The target is tRNA pseudouridine synthase A, a bacterial enzyme that converts uridine to pseudouridine in tRNA. The site is made mostly of loops, with a few strand residues, and mixes charged side chains with aromatic rings. The binder is a helical miniprotein of 68 residues.

Target sequence: MNSYMLSIAYDGTNYYGFQKQKNKPTIQGKLEEALNLLVDSYELNYSGRTDAGVHAKSQIVNIKTDLILDSKKISSLNKILGDSISINSFKIVSSDFHARYGATERTYKYLVRDSKSNYPHLNKNTYQHYSLLNLEDLNKVAQLFIGEHNFSSFSKIEKFNNPERSIFSSKWIKKNEIYEYTIIANSFLRNMVRNIVGVQLAYCDQKLSLQDILNELKKPSGERLNFIAPAHGLILWKVKY

Starting binder: MSKERVKEKMLEYFLKMEIISDQELKELIEKWAEEEGLSDDEKEDLLYEMEDISTEIFRKKYFKIKGI

Structure prediction before any mutation:
Amino acid sequence: MNSYMLSIAYDGTNYYGFQKQKNKPTIQGKLEEALNLLVDSYELNYSGRTDAGVHAKSQIVNIKTDLILDSKKISSLNKILGDSISINSFKIVSSDFHARYGATERTYKYLVRDSKSNYPHLNKNTYQHYSLLNLEDLNKVAQLFIGEHNFSSFSKIEKFNNPERSIFSSKWIKKNEIYEYTIIANSFLRNMVRNIVGVQLAYCDQKLSLQDILNELKKPSGERLNFIAPAHGLILWKVKY
Amino acid sequence: MSKERVKEKMLEYFLKMEIISDQELKELIEKWAEEEGLSDDEKEDLLYEMEDISTEIFRKKYFKIKGI
């Protein structure tokens, strides 16, 4: 049995997330439809689920199968997958490799345009925010998330689960009229990145103070800061092993 | 109550079982949720909760196998 690591990019717009669901189009479902035409049996793991409408530059999937995968088979899979999903690379990995448990870092990017940069042709993968943004203010709030914190107020989590995460990087840059947020952590809770982005935008819109945010990081109230950025601005950028 | 019962069963299993595929894990969680008569909303929340908990437990096993 051979073990492969695949890097998969996708436009999430018309999908109900990565993870296969009954009677709903998903990235995994589409990938498996293509695999089923070439491979009789396989075991599939992935580095993490992405929400409905979220994109990926590099989602990592590992596949165990008796089939020998090569560039020709990958080309055939890509033809079946169409325009919204692409297998961009693959390599042989050890039989004990696991895409979810072996990952040490996950990088997401979030793309925002403010009210001065209204470009509908960019709506598919950037969020058009309704007000002006300021890079200095964005980074003032972004730095608060770096380190180990309880993120229960910035995620959809049940009390039973461990809400603590380690964020290694949290930073905005501005390129060509687009604000780009990059966040790197060991892992993320449900909705966590979109919630963190939404809270930062709410700060810039004067709906939250820095103290409001800092308080929920230091001593969570038990209530979520319910500002959730749209899915279509979010891209799973990289997974490190 | 029923969701709590599934959580307790799954924790006991995770501590003792070998690492399984993501598909097998999802199917196991869904099977147990169905056996306990959970609603679709309860099943979705349980899936997220148990996948997160399984990650915490199984990562320890994974790195132990690799000698890290």
């Amino acid at each position: 049995m051979n073990s492969y690591m695949l890097s998969i990019a996708y436009d999430g717009t018309n999908y109900y997330g990565f993870q296969k669901q009954k009677n709903k189009p998903t990235i995994q479902g589409k990938l498996e439809e293509a695999l089923n035409l070439l491979v009789d049996s396989y075991e599939l793991n992935y580095s993490g689920r992405t929400d409905a409408g979220v994109h990926a530059k590099s989602q990592i999937v590992n596949i165990k199968t008796d089939l020998i995968l090569d560039s020709k088979k990958i080309s055939s899979l890509n033809k079946i997958l169409g325009d919204s999903i692409s297998i961009n690379s693959f390599k042989i990995v050890s039989s004990d490799f696991h895409a979810r448990y072996g990952a040490t870092e996950r990088t997401y990017k979030y793309l925002v345009r403010d009210s001065k940069s209204n470009y509908p042709h960019l709506n598919k993968n950037t969020y058009q925010h309704y007000s002006l943004l300021n890079l200095e203010d964005l980074n003032k709030v972004a730095q608060l998330f770096i380190g180990e914190h309880n993120f229960s107020s910035f995620s959809k989590i049940e009390k039973f689960n461990n809400p603590e995460r380690s964020i290694f990087s949290s930073k905005w840059i501005k390129k060509n009229e687009i604000y780009e947020y990059t966040i790197i952590a060991n892992s993320f809770l449900r909705n966590m990145v979109r919630n963190i982005v939404g809270v930062q935008l709410a700060y810039c819109d004067q709906k939250l103070s820095l103290q409001d945010i800092l308080n929920e990081l230091k001593k969570p109230s038990g209530e979520r800061l319910n500002f959730i950025a749209p899915a279509h601005g979010l891209i799973l950028w990289k997974v490190k092993y | 109550m029923s969701k709590e019962r599934v959580k307790e069963k799954m924790l006991e299993y995770f501590l003792k079982m070998e690492i399984i595929s993501d598909q097998e894990l999802k199917e196991l969680i869904e099977k147990w949720a169905e056996e306990e008569g959970l609603s679709d909303d309860e099943k979705e929340d349980l899936l997220y909760e148990m996948e997160d908990i399984s990650t915490e437990i199984f990562r320890k096993k994974y790195f132990k196998i690799k000698g890290i």

All structures and effects described here are predictions from a structural model, plausible but never checked by measurement. Each round alters the current lead, the best design so far, and is compared with it. Changes always refer to binder residues.

What happens when helix 3 of the starting design takes I53V and R59S? The pair is expected to enhance affinity, and this design becomes the current lead. V53 still touches the target's F160 but leaves N161. S59 keeps arginine's hydrogen bond to the backbone of target Y101 and drops the one to A103. The binder's S54 and F63 now reach target R100 and G102, so smaller side chains may let the helix sit closer, though neither change can be credited alone.

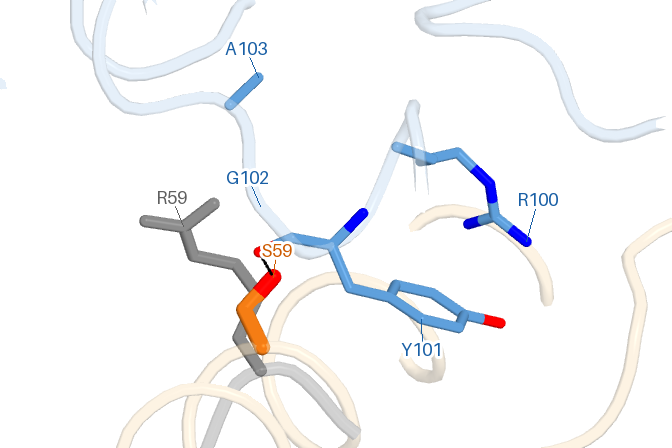
R59S beside target R100, Y101, G102 and A103, with the old side chain in gray, the new one in orange and target residues in blue. Each close-up shows one of several predicted models, with close polar atoms joined by dashes; the description keeps to bonds found in a majority of the models.

How does I20M fare in the loop after helix 1? It is predicted to be neutral, and the lead stands. Isoleucine only grazes target H98 and Y101, while M20 hydrogen bonds to Y101 through its backbone, an interaction that needs no particular side chain.

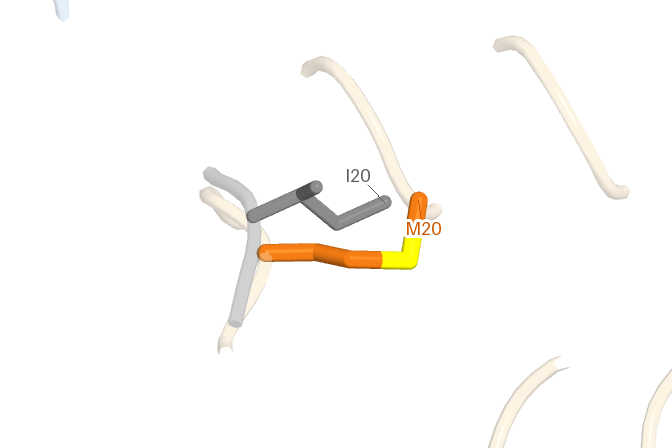
I20M, with no target residue near enough to be drawn.

What does M50I do in helix 3? The modelled interface deteriorates, so the change is dropped. Methionine rests against target F160, and isoleucine makes no lasting contact. A long, flexible chain can probably reach the ring where a shorter, branched one cannot.

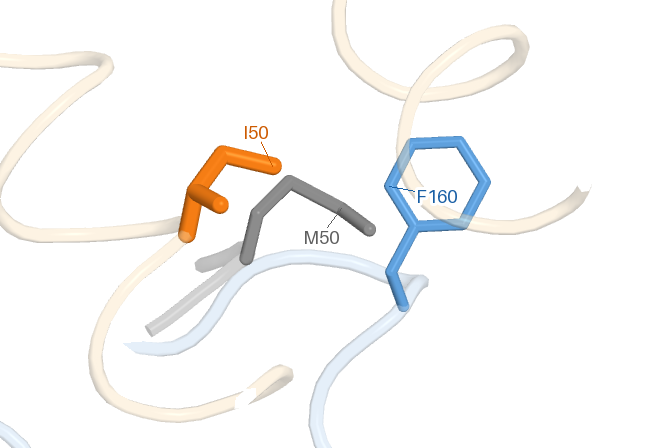
M50I beside target F160.

What comes of K26A in helix 2 with K66M in helix 3? They are predicted to be tolerated, without displacing the lead. A26 gives up a hydrogen bond to the backbone of target K20 and most of the contact with Q19. M66 touches target D96 but cannot form lysine's salt bridge. Either these lysines contribute little, or new contacts compensate, such as a bridge from binder K7 to target E158.

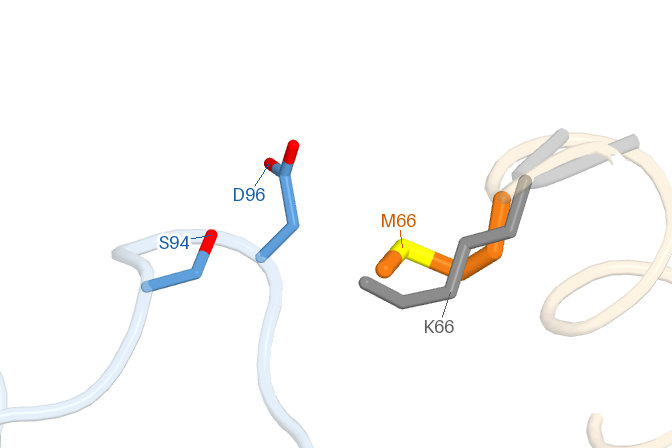
K66M beside target S94 and D96.

How does the design respond to K7A in helix 1? The predicted effect is strongly positive, giving a new lead. Alanine touches target F160 just as lysine does, and the gains appear elsewhere: binder K3 pairs with target E158, binder E4 meets target K159, and binder E44 pairs with target R190. Removing the long side chain plausibly lets helix 1 settle against this target loop.

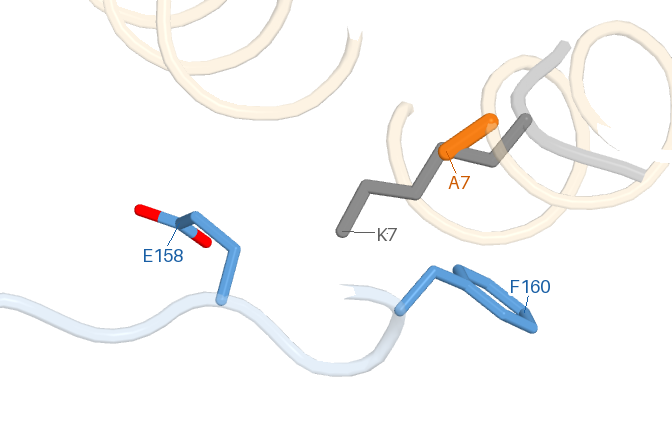
K7A beside target E158 and F160.

What of E8K, K26H and F63W, one in each helix? Together they are predicted to be neutral, and none is kept. K8 lies against target F160 as glutamate does, and H26 hydrogen bonds to target Q19 and Y46. W63 bonds to the backbone of target Y101, but binder S59 loses its own bond there. Extra hydrogen bonds need not add up to a better design.

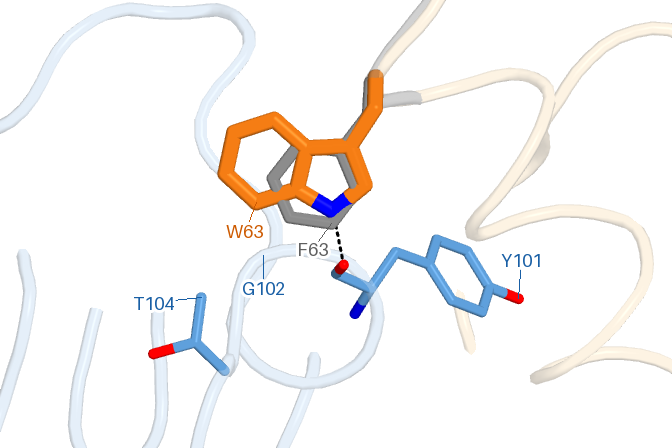
F63W beside target Y101, G102 and T104.

Where do E4D in helix 1 and D52I and E56D in helix 3 take the design? The modelled interface improves, and all three enter the lead. I52 trades a hydrogen bond to target N161 and a salt bridge to R165 for packing against N161, L189 and R190. D56 leaves target N162 and takes over the R165 bridge, while D4 still touches target K159 without pairing with its charge. The likely benefit is added nonpolar contact with R165 still satisfied, but the changes are not tested separately.

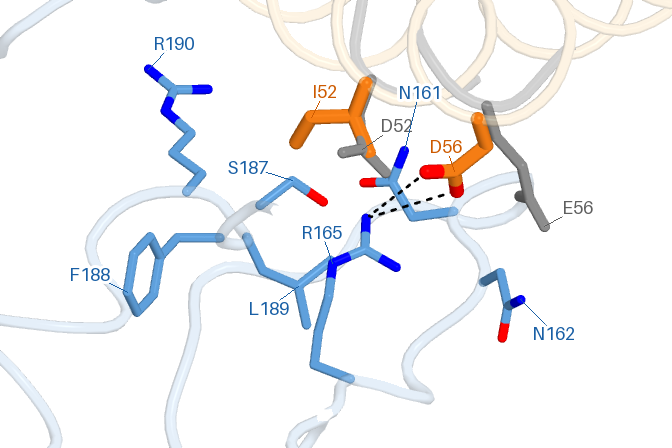
D52I and E56D among target N161, N162, R165, S187, F188, L189 and R190.

What follows from I20M and S54A together with E44D in helix 3? The set is predicted to be severely damaging and is discarded. None of the new residues holds a contact, so position 20 loses its backbone bond to target Y101 and position 54 its bond to R100. Binder E51 and T55 also lose hydrogen bonds to R100, and E51 lets go of target Q19. This suggests a broad shift in the pose that cannot be pinned on one change.

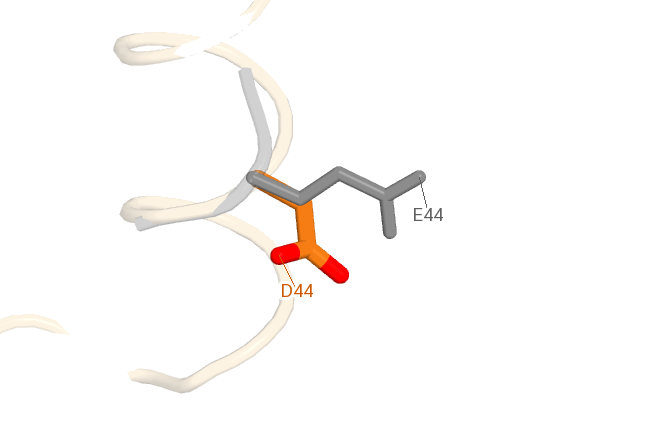
E44D, with the old binder laid onto the new pose and no target residue near enough to be drawn.

How do E51L and Y62N in helix 3 play out? They are expected to reduce affinity sharply, and the lead is retained. The model cannot place this variant reliably, so its contacts are unknown. In the lead, binder E51 links target Q19, Y46, R49 and R100, while Y62 lies against target H98, Y101 and G102. Leucine cannot supply the polar side-chain bonds and asparagine lacks the broad ring, so either loss could matter.

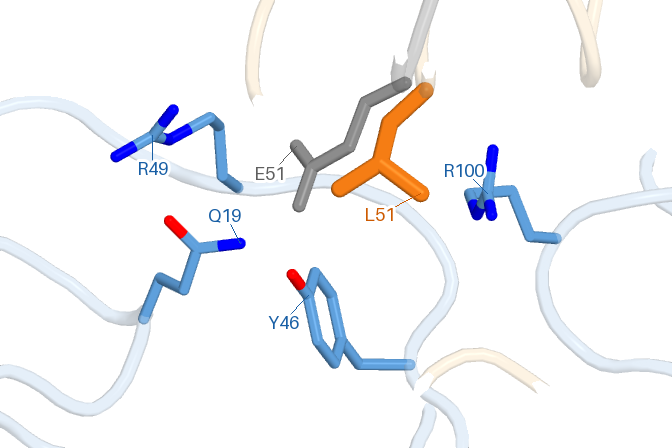
E51L, with the variant laid onto the earlier design's pose, beside target Q19, Y46, R49 and R100.

What is the effect of Y13E in helix 1? It is predicted to be neutral and is not adopted. Neither residue has a persistent contact with the target, which probably explains why such different chemistry is accepted.

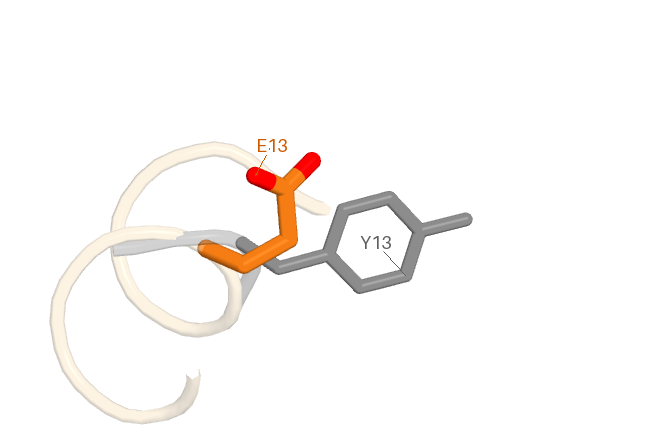
Y13E, with no target residue near enough to be drawn.

What about Y48R and E51M in helix 3? The predicted effect is negative, so both are left behind. Y48 lies against target R49 and R190 and hydrogen bonds to target D51, whereas R48 loses that bond and sets a positive charge beside those arginines. M51 keeps the backbone bond to target R100 but forfeits the bonds to Q19 and Y46 and the R49 salt bridge. Both changes seem ill suited to this basic patch.

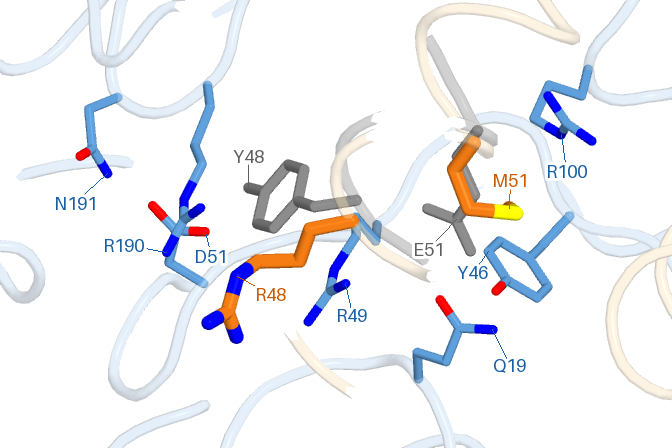
E51M and Y48R among target Q19, Y46, R49, D51, R100, R190 and N191.

How does helix 3 take D56E, F58M and F63N? The modelled interface deteriorates greatly, and the lead stays. E56 returns to target N162 and abandons R165, which I52 cannot pair with. M58 still touches target Y101, but N63 loses the packing against G102 and T104. Binder E8 and L11 also leave target F160, so the disruption reaches helix 1, and no single cause is isolated.

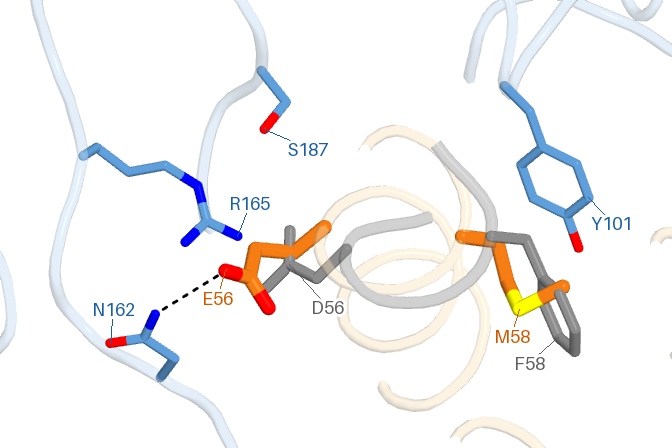
D56E and F58M beside target Y101, N162, R165 and S187.

What results from I19L in the loop, E27R in helix 2 and E44D? The trio is predicted to be tolerated, with no change of lead. L19 loses touch with target Y101, and position 27 stays out of contact. D44 forms a salt bridge with target R49, which glutamate only brushes, but binder D22 loses its hydrogen bonds to target N45 and Y46. These gains and losses may cancel.

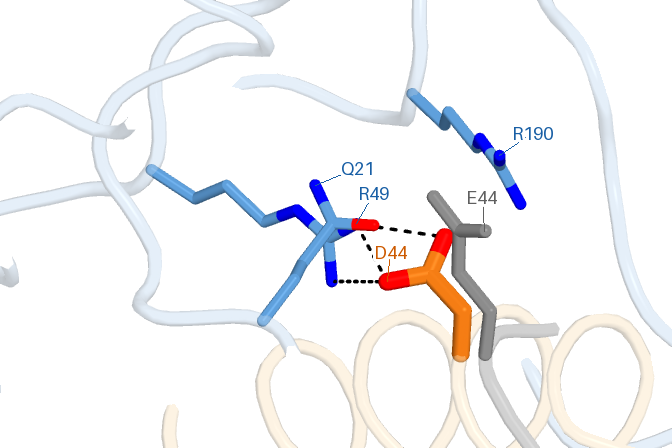
E44D beside target Q21, R49 and R190.

And I20M with E44D, leaving S54 in place? This pair is predicted to be neutral and is not kept. M20 preserves the backbone bond to target Y101. Again D44 pairs with target R49 while binder D22 loses its bonds to target N45 and Y46.

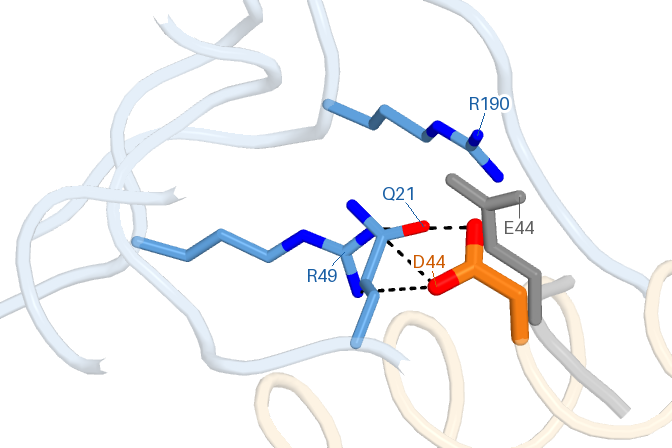
E44D and the nearby target Q21, R49 and R190.

What does I19L do alongside E49D in helix 3? The combination is predicted to be deleterious and is set aside. L19 only skims target Y101. Binder E49 hydrogen bonds to the backbone of target K159 and F160, and D49 loses those bonds despite gaining a bridge to R190. Helix 1 also loses contacts with that loop. Since I19L appeared earlier in a tolerated set, the shorter acid is the likelier cause.

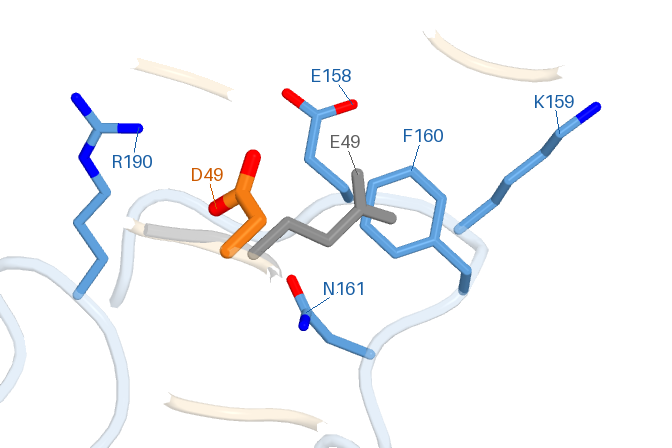
E49D among target E158, K159, F160, N161 and R190.

What does S54A do by itself? It is predicted to be neutral, leaving the lead in place. Alanine gives up the hydrogen bond to target R100, and binder E51 loses its bonds to target Y46 and R100. S54A alone and I20M with E44D are each tolerated, so their large predicted cost together seems to arise from the combination, for reasons the contacts do not settle.

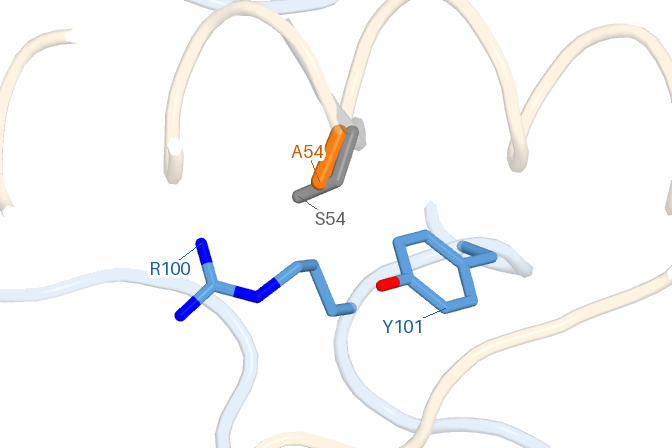
S54A beside target R100 and Y101.

The best design overall carries E4D, K7A, D52I, I53V, E56D and R59S. It is expected to bind far better than the start, and its interface is modelled with confidence.

Final binder: MSKDRVAEKMLEYFLKMEIISDQELKELIEKWAEEEGLSDDEKEDLLYEMEIVSTDIFSKKYFKIKGI

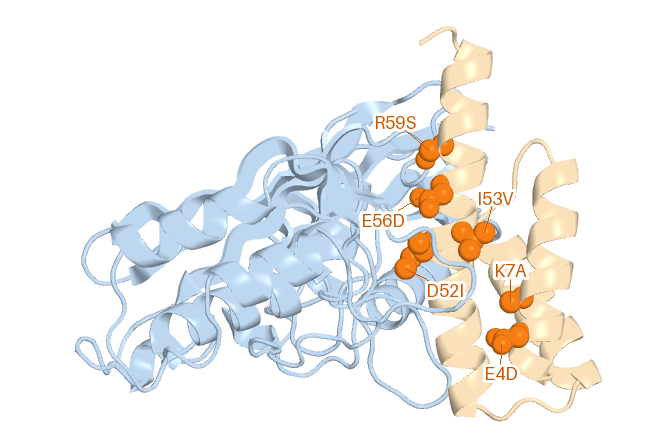
The whole final complex, with the target in pale blue, the binder in pale orange and side chains that differ from the start as orange spheres.

The predictions favor a binder that lays helix 3 across the site while helix 1 closes against target F160. Near that ring they favor alanine at binder position 7, the clearest single gain, with methionine at 50 and glutamate at 49. Evidence from grouped changes supports valine at 53, serine at 59, and a nonpolar residue at 52 accompanied by aspartate at 56 for target R165. It also supports glutamate at 51 and tyrosine at 48 around target R49, and aromatic rings at 58, 62 and 63 along the target's Y101 loop. Binder positions 13, 20, 26 and 66 appear more forgiving.

The predictions discourage a nonpolar residue at 51, a positive charge beside target R49 and R190, shorter side chains at 49 or 50, and small polar replacements for the rings at 62 and 63. They also warn against assuming that changes tolerated separately will be tolerated together.